The binder covered a face of the chaperone NapD built mostly from β-strands, where isoleucine, valine and tyrosine side chains lay alongside a few charged ones. It was an 82-residue minibinder that met this surface with its third and fourth helices. All structures and binding effects described here were predicted by computation, and none was measured.

Target sequence: MSLNEVHISSLIVHCAPEHLATIKSQIEEIDNAEIYGESPEGKIVVVMETENQGFITDNIEVINNLPNVLSTVLVYHQIETELDENESQNKNTGTQHSQTEGEV

Starting binder, the initial working design: SDDIDKLIELRRELKRAEGDEEAAIKIMKEIIEILKRVVDDPDEKLVLEFFREQLDDKGGNIKKLAKIFLIILNQFLKKEEN

Co-folded model of the target and the binder:
Amino acid sequence: MSLNEVHISSLIVHCAPEHLATIKSQIEEIDNAEIYGESPEGKIVVVMETENQGFITDNIEVINNLPNVLSTVLVYHQIETELDENESQNKNTGTQHSQTEGEV
Amino acid sequence: SDDIDKLIELRRELKRAEGDEEAAIKIMKEIIEILKRVVDDPDEKLVLEFFREQLDDKGGNIKKLAKIFLIILNQFLKKEEN
Repeated sequence: MSLNEVHISSLIVHCAPEHLATIKSQIEEIDNAEIYGESPEGKIVVVMETENQGFITDNIEVINNLPNVLSTVLVYHQIETELDENESQNKNTGTQHSQTEGEV
Repeated sequence: SDDIDKLIELRRELKRAEGDEEAAIKIMKEIIEILKRVVDDPDEKLVLEFFREQLDDKGGNIKKLAKIFLIILNQFLKKEEN
């Protein structure tokens, strides 16, 4: 079964520097999560790639509830903007393509 | 702005560079240099710094990075349209 859509999100996890190693190990146990880097002040960049936006929300909740995690911030994520890329514009102009075979 | 127009062009170039990792890396480096100038959020800046480092570290997954950069550009350019 091939993936129909892929959702990718970038998250910052903040903790005290002394907890970095433990929290990184715990994040590495989360499916679809990968660590892209860390800073000495205790920020970890986590990238998540999932088939479903709900899994991203679930993973953020799991990470936010890990012991000694101070905060989680979702920085980049796939944006679904129905107002800007909505196919309703094409549906409303169906007369332009009504004569073409096999097109909807 | 000139930076916004450049980002729109670079997004198209990145899509066209599918399968050419050397070209994709060069394009992503150009994208990130612009984004670091136009992004104000410190959290976004931090993420971009680590993505920049991934482009220099050949251990990274260039195909995944290209997808991430397209997401970043779509998010940024949508905000600028509104």

The first mutant was D5E+D43N+A66V. Binder Asp43, in helix 3, lay against target Ile12 and formed a salt bridge with target Lys43, while binder Asp5 and Ala66 had no lasting target contacts. The mutant was predicted to associate about as readily as the working design and was not kept. Asn43 retained the Ile12 contact without the salt bridge, suggesting that this charge pair mattered little.

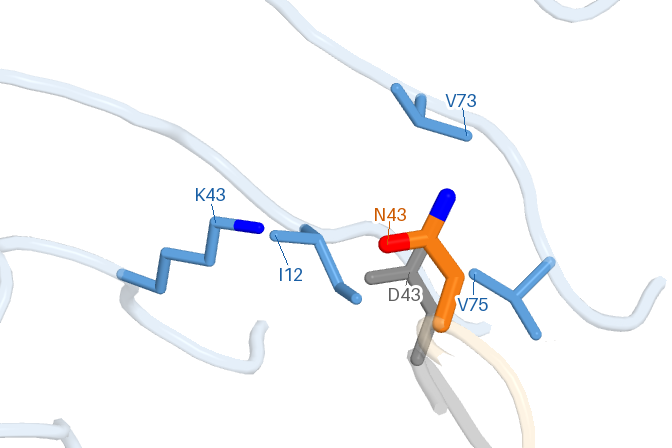
D43N near target Ile12 and Lys43, with the old side chain gray, the new one orange and target residues blue. Only one of the repeated predictions is pictured each time, with dashes for its possible hydrogen bonds; the discussion ignores those that don't recur across predictions.

I72W enlarged a helix 4 residue that rested on target Tyr76. With it introduced, predicted affinity fell. The tryptophan still met Tyr76, but binder Ile68 lost target Tyr36 and Val47, and binder Ile71 lost target Ile8. The bulky ring probably kept helix 4 from settling onto the strands.

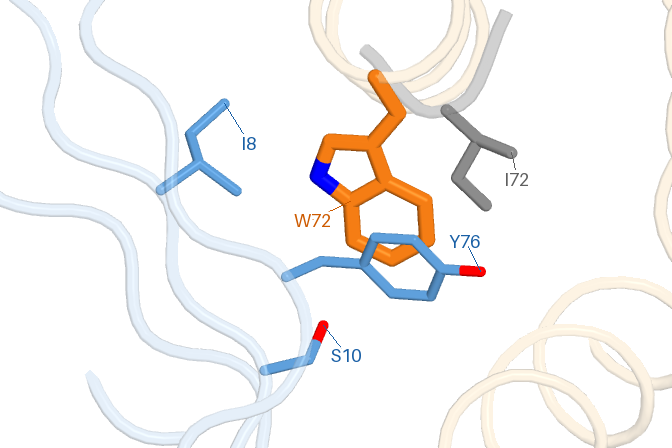
I72W beside target Ile8, Ser10 and Tyr76.

F50Q replaced a helix 3 ring that covered target Gly37, Glu38, Ser39 and Val45. The modelled grip was tighter than before, and this became the working design. Gln50 touched target Tyr36, Gly37 and Val45. Binder Glu44 gained a hydrogen bond to target Tyr76 and binder Leu46 reached target Ser39, although binder Ile68 left Tyr36. A flexible, polar side chain may have suited this partly polar stretch better than a rigid ring.

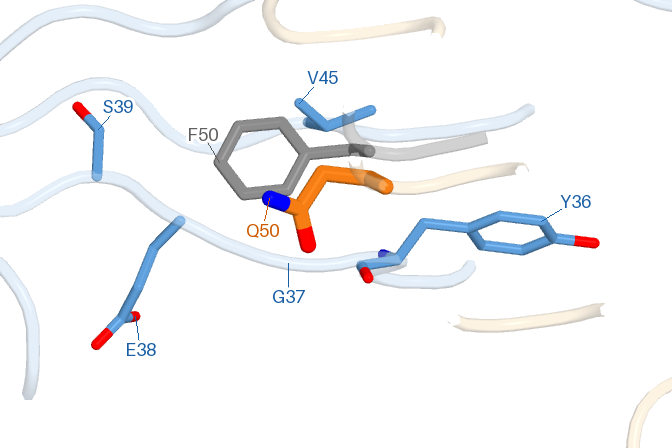
F50Q with target Tyr36, Gly37, Glu38, Ser39 and Val45.

E81L changed a residue near the end of helix 4 that had no stable contact with NapD. The mutant was predicted to associate about as readily as the working design and was set aside. Leucine found no partner on the target either, which likely explained the result.

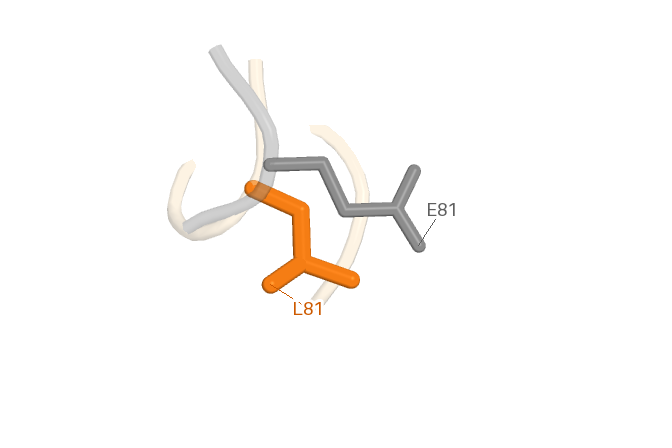
E81L, with no target residue near enough to draw.

E44M+K64M+I72A altered three interface residues. Binder Glu44 had touched target Val75 and hydrogen-bonded to Tyr76, binder Lys64 had formed salt bridges with target Glu34 and Glu49, and binder Ile72 had leaned on Tyr76. Predicted affinity fell sharply. The binder could not be placed reliably, so there were no new contacts to interpret. Losing polar anchors and nonpolar bulk together may have been too much.

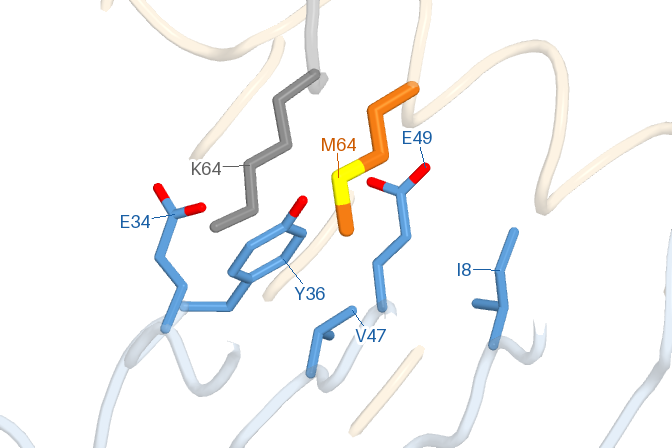
K64M with target Glu34, Tyr36 and Glu49.

In D43L+V47P+I71A, the original Asp43 had contacted target Ile12 and Lys43, Val47 had nestled among target Ile12, Val45, Val75 and Tyr76, and Ile71 had met target Ile8, His77 and Gln78. The computed grip was far looser. Leu43 touched target Ile12 and Val73, Pro47 kept only Ile12 and Tyr76, and Ala71 kept only Gln78. Thinner nonpolar packing was a likely cause, and proline may also have strained helix 3.

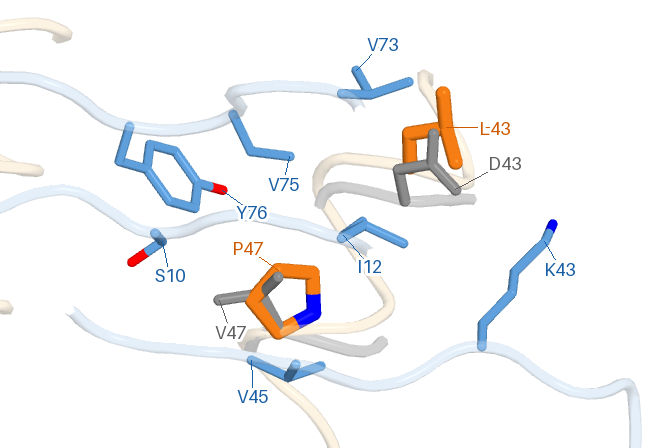
V47P and D43L among target Ile12, Val45, Val73, Val75 and Tyr76.

E44Y+K64M+Q75I replaced binder Glu44, which bonded to target Tyr76, Lys64, which paired with target Glu34 and Glu49, and Gln75, which touched Tyr76 and hydrogen-bonded to the backbone of target His77. The mutant was predicted to associate much less readily. Tyr44 lay on target Val75, Met64 lay on Glu49, and Ile75 only grazed target Gln78. None reproduced the old polar interactions, which probably accounted for much of the loss.

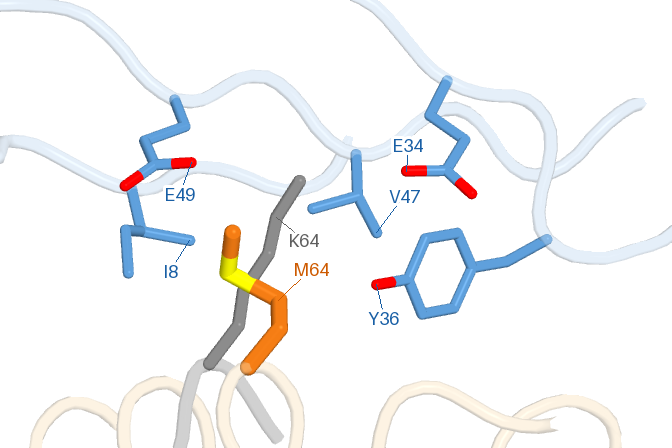
K64M near target Ile8, Glu34 and Glu49.

L48M+K64Q+I72G changed binder Leu48, which brushed target Tyr76, Lys64, the partner of target Glu34 and Glu49, and Ile72, which sat against Tyr76. Expected affinity fell. Gln64 hydrogen-bonded to target Tyr36 and Glu49, while Met48 and Gly72 scarcely reached Tyr76. Neutral hydrogen bonds may have been a poor substitute for salt bridges, and glycine could have loosened helix 4.

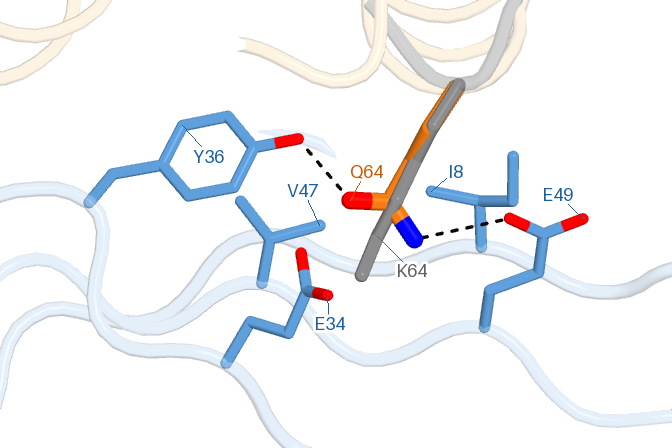
K64Q with target Glu34, Tyr36 and Glu49, the old binder overlaid on the new pose.

E44F+F51H+K64N exchanged binder Phe51, which rested on target Tyr36 and Val47, along with Glu44, bonded to target Tyr76, and Lys64, paired with the two target glutamates. The modelled grip was much looser than before. Phe44 touched only target Val75, His51 kept Tyr36 and bonded to Tyr76 but lost Val47, and Asn64 bonded to target Tyr36 and Glu49. The new hydrogen bonds apparently could not make up for the missing charge pairs and packing.

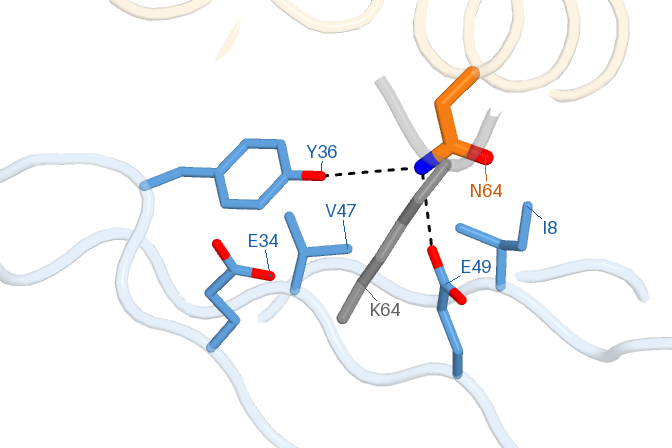
K64N beside target Glu34, Tyr36 and Glu49.

Before L46E+Q50M+K67N, binder Leu46 had touched target Ile12, Ser39, Lys43 and Val45, binder Gln50 had met target Tyr36, Gly37 and Val45, and binder Lys67 had reached target Ile8. The mutant was predicted to associate far less readily. Glu46 contacted only Lys43, forming a salt bridge as binder Asp43 lost its own. Met50 shifted toward target Glu38, Ser39 and Lys43, and Asn67 had no regular partner. Lost nonpolar cover at binder position 46 plausibly contributed.

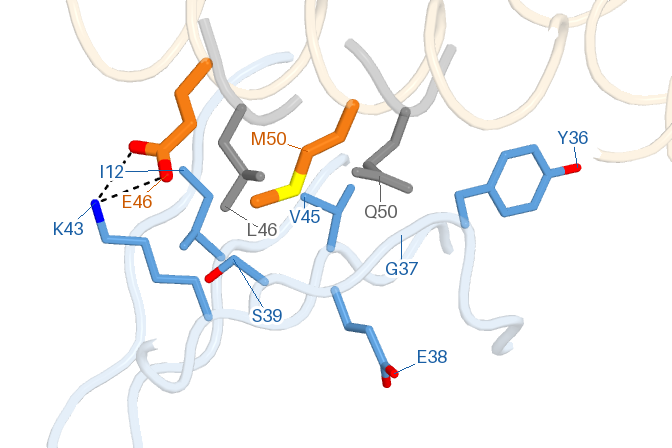
Q50M and L46E with target Ile12, Glu38, Ser39, Lys43 and Val45.

L46M+I68V+K78E involved binder Leu46, on the patch around target Ile12 and Val45, Ile68, against target Ile8 and Val47, and Lys78, which had no lasting contact. Computed affinity fell. Met46 covered much the same patch and Glu78 stayed free, but Val68 only skimmed target Ile8, Ser10 and Val47. The shorter side chain was a plausible cause, though it was not tried alone.

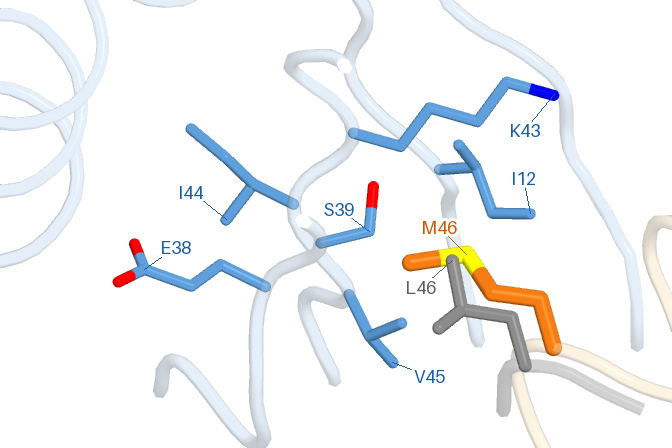
L46M near target Ile12, Glu38, Lys43 and Val45.

L46K+L65V+I68W again changed binder Leu46, on the target's Ile12 patch, and Ile68, on target Ile8 and Val47, together with Leu65, which grazed target Tyr36. The predicted grip was far looser. Lys46 retained only target Val45, and Val65 remained marginal. Trp68 spread over target Ile8, Ser9, Tyr36 and Val47, while binder Ile71 lost target His77. A positive charge near target Lys43 and crowding by tryptophan could both have hurt.

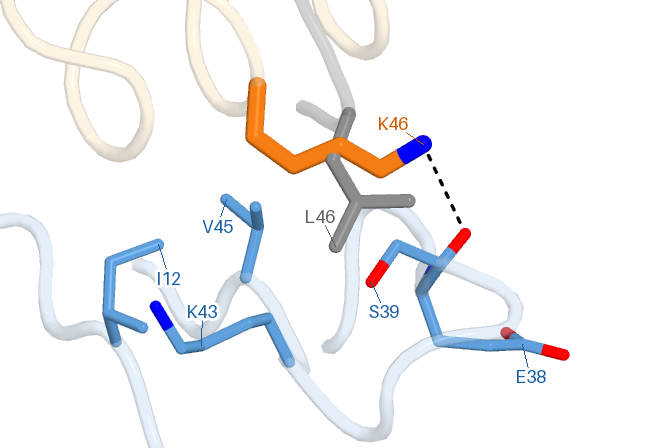
L46K beside target Ile12, Lys43 and Val45.

F51N+Q54W+K78S replaced binder Phe51, on target Tyr36 and Val47, Gln54, also on Tyr36, and the unengaged Lys78. The mutant was expected to associate much less readily. Asn51 kept only Tyr36, Trp54 lay against target Glu34 and Tyr36 and bonded to the latter's backbone, and Ser78 stayed free. Binder Val47 also lost target Val45. Removing the ring at position 51 may have left a gap that the tryptophan could not offset.

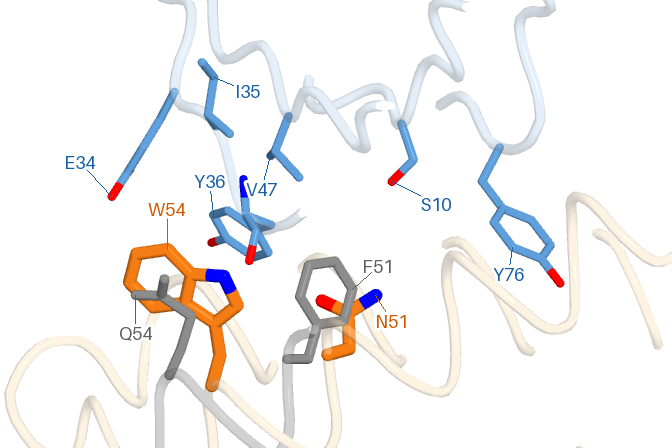
F51N and Q54W with target Glu34, Tyr36 and Val47.

L46F+F51Y+I71V changed binder Leu46, on target Ile12, Ser39, Lys43 and Val45, binder Phe51, on target Tyr36 and Val47, and binder Ile71, on target Ile8, His77 and Gln78. Predicted affinity rose, and this became the working design. Phe46 added target Glu38, Tyr51 added Val45 and a hydrogen bond to target Ser10, and Val71 kept the old partners. Binder Gln50 and Gln54 gained hydrogen bonds to the target backbone, while binder Asp43 lost its salt bridge. Broader aromatic packing and the new hydroxyl probably helped, but their contributions could not be separated.

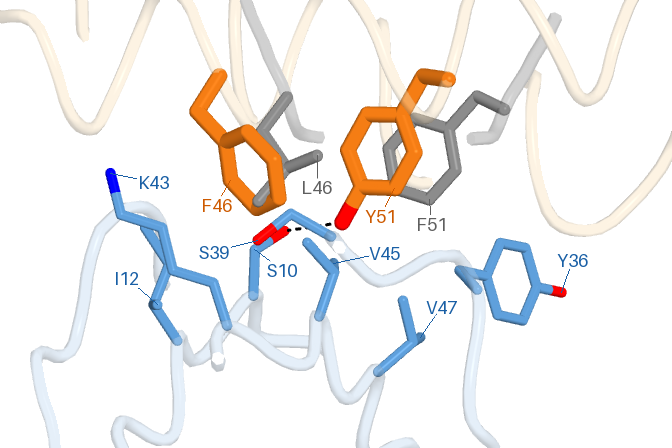
L46F and F51Y among target Ser10, Ile12, Tyr36, Val45 and Val47.

D43N+K78H+E81L altered binder Asp43, which by then touched only target Ile12, and Lys78 and Glu81, neither in regular contact. The modelled grip was tighter, and all three mutations entered the working design. Asn43 stayed on Ile12, Leu81 remained free, His78 met target Ile79, and binder Lys64 reached target Ile8. Since mutants carrying D43N or E81L had earlier changed little, His78 was a plausible contributor, though it was never isolated.

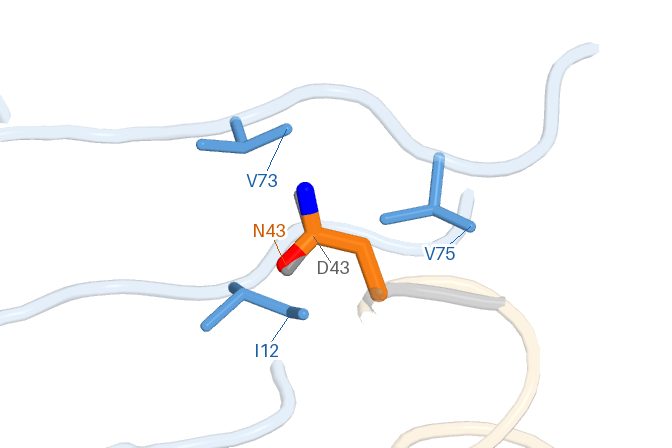
D43N with target Ile12, Val73 and Val75, the old binder overlaid on the new pose.

V47I+L48F+Y51G replaced binder Val47, among target Ile12, Val45, Val75 and Tyr76, binder Leu48, just reaching Tyr76, and binder Tyr51, against target Ser10, Tyr36, Val45 and Val47. The mutant was predicted to associate far less readily. Ile47 kept its partners and Phe48 settled on Tyr76, but Gly51 held nothing and the binder shifted on the target. Loss of the tyrosine was the likeliest explanation.

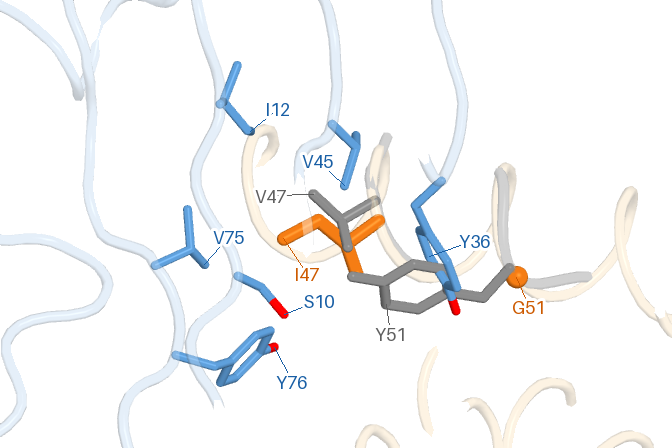
V47I and Y51G with target Ser10, Ile12, Tyr36 and Val45, the old binder overlaid on the new pose.

K15I+L48V+Q75H changed binder Lys15, outside the interface, Leu48, at the fringe of target Tyr76, and Gln75, which touched Tyr76 and bonded to the backbone of target Val75 and His77. Computed affinity held about steady, and the mutations were not kept. Ile15 remained free, Val48 remained marginal, and His75 lay on Tyr76 without the hydrogen bonds. Those bonds may have been dispensable while the packing survived.

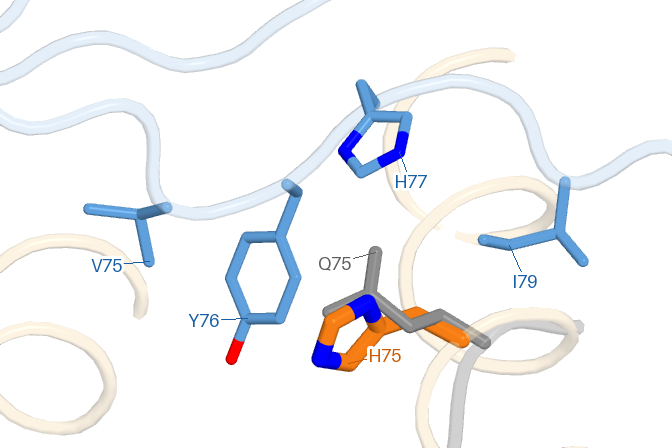
Q75H beside target Val75, Tyr76 and His77.

The best design overall carried D43N+L46F+F50Q+F51Y+I71V+K78H+E81L. It was predicted to bind far better than the starting binder, with a confidently modelled interface.

Final sequence: SDDIDKLIELRRELKRAEGDEEAAIKIMKEIIEILKRVVDDPNEKFVLEQYREQLDDKGGNIKKLAKIFLVILNQFLHKELN

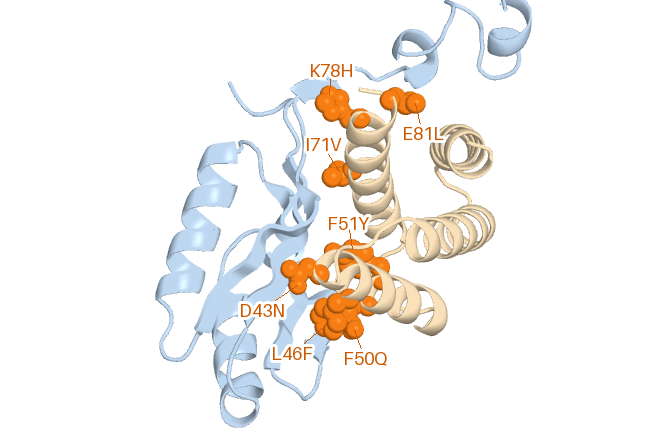
The whole final complex, with NapD pale blue, the binder pale orange and side chains that differ from the start as orange spheres.

Overall, the predictions favored a closely fitted nonpolar center with polar anchors around it, although most positions were judged only in combination. On binder helix 3, that meant phenylalanine at 46 and valine at 47 over target Ile12 and Val45, and a large ring at 51, preferably tyrosine reaching target Ser10. Glutamines at binder positions 50 and 54 suited the target backbone from Tyr36 to Glu38, and glutamate at 44 suited target Tyr76. On helix 4, the predictions favored lysine at 64 facing target Glu34 and Glu49, isoleucines at 68 and 72, valine or isoleucine at 71, glutamine or histidine at 75, and possibly histidine at 78 against target Ile79. Binder position 43 did not need its charge. The changes to avoid, by these predictions, were a charge at 46, proline at 47, a smaller residue at 51, a neutral one at 64, a hydrophobic one at 44, and either tryptophan or a shorter side chain at 68 or 72.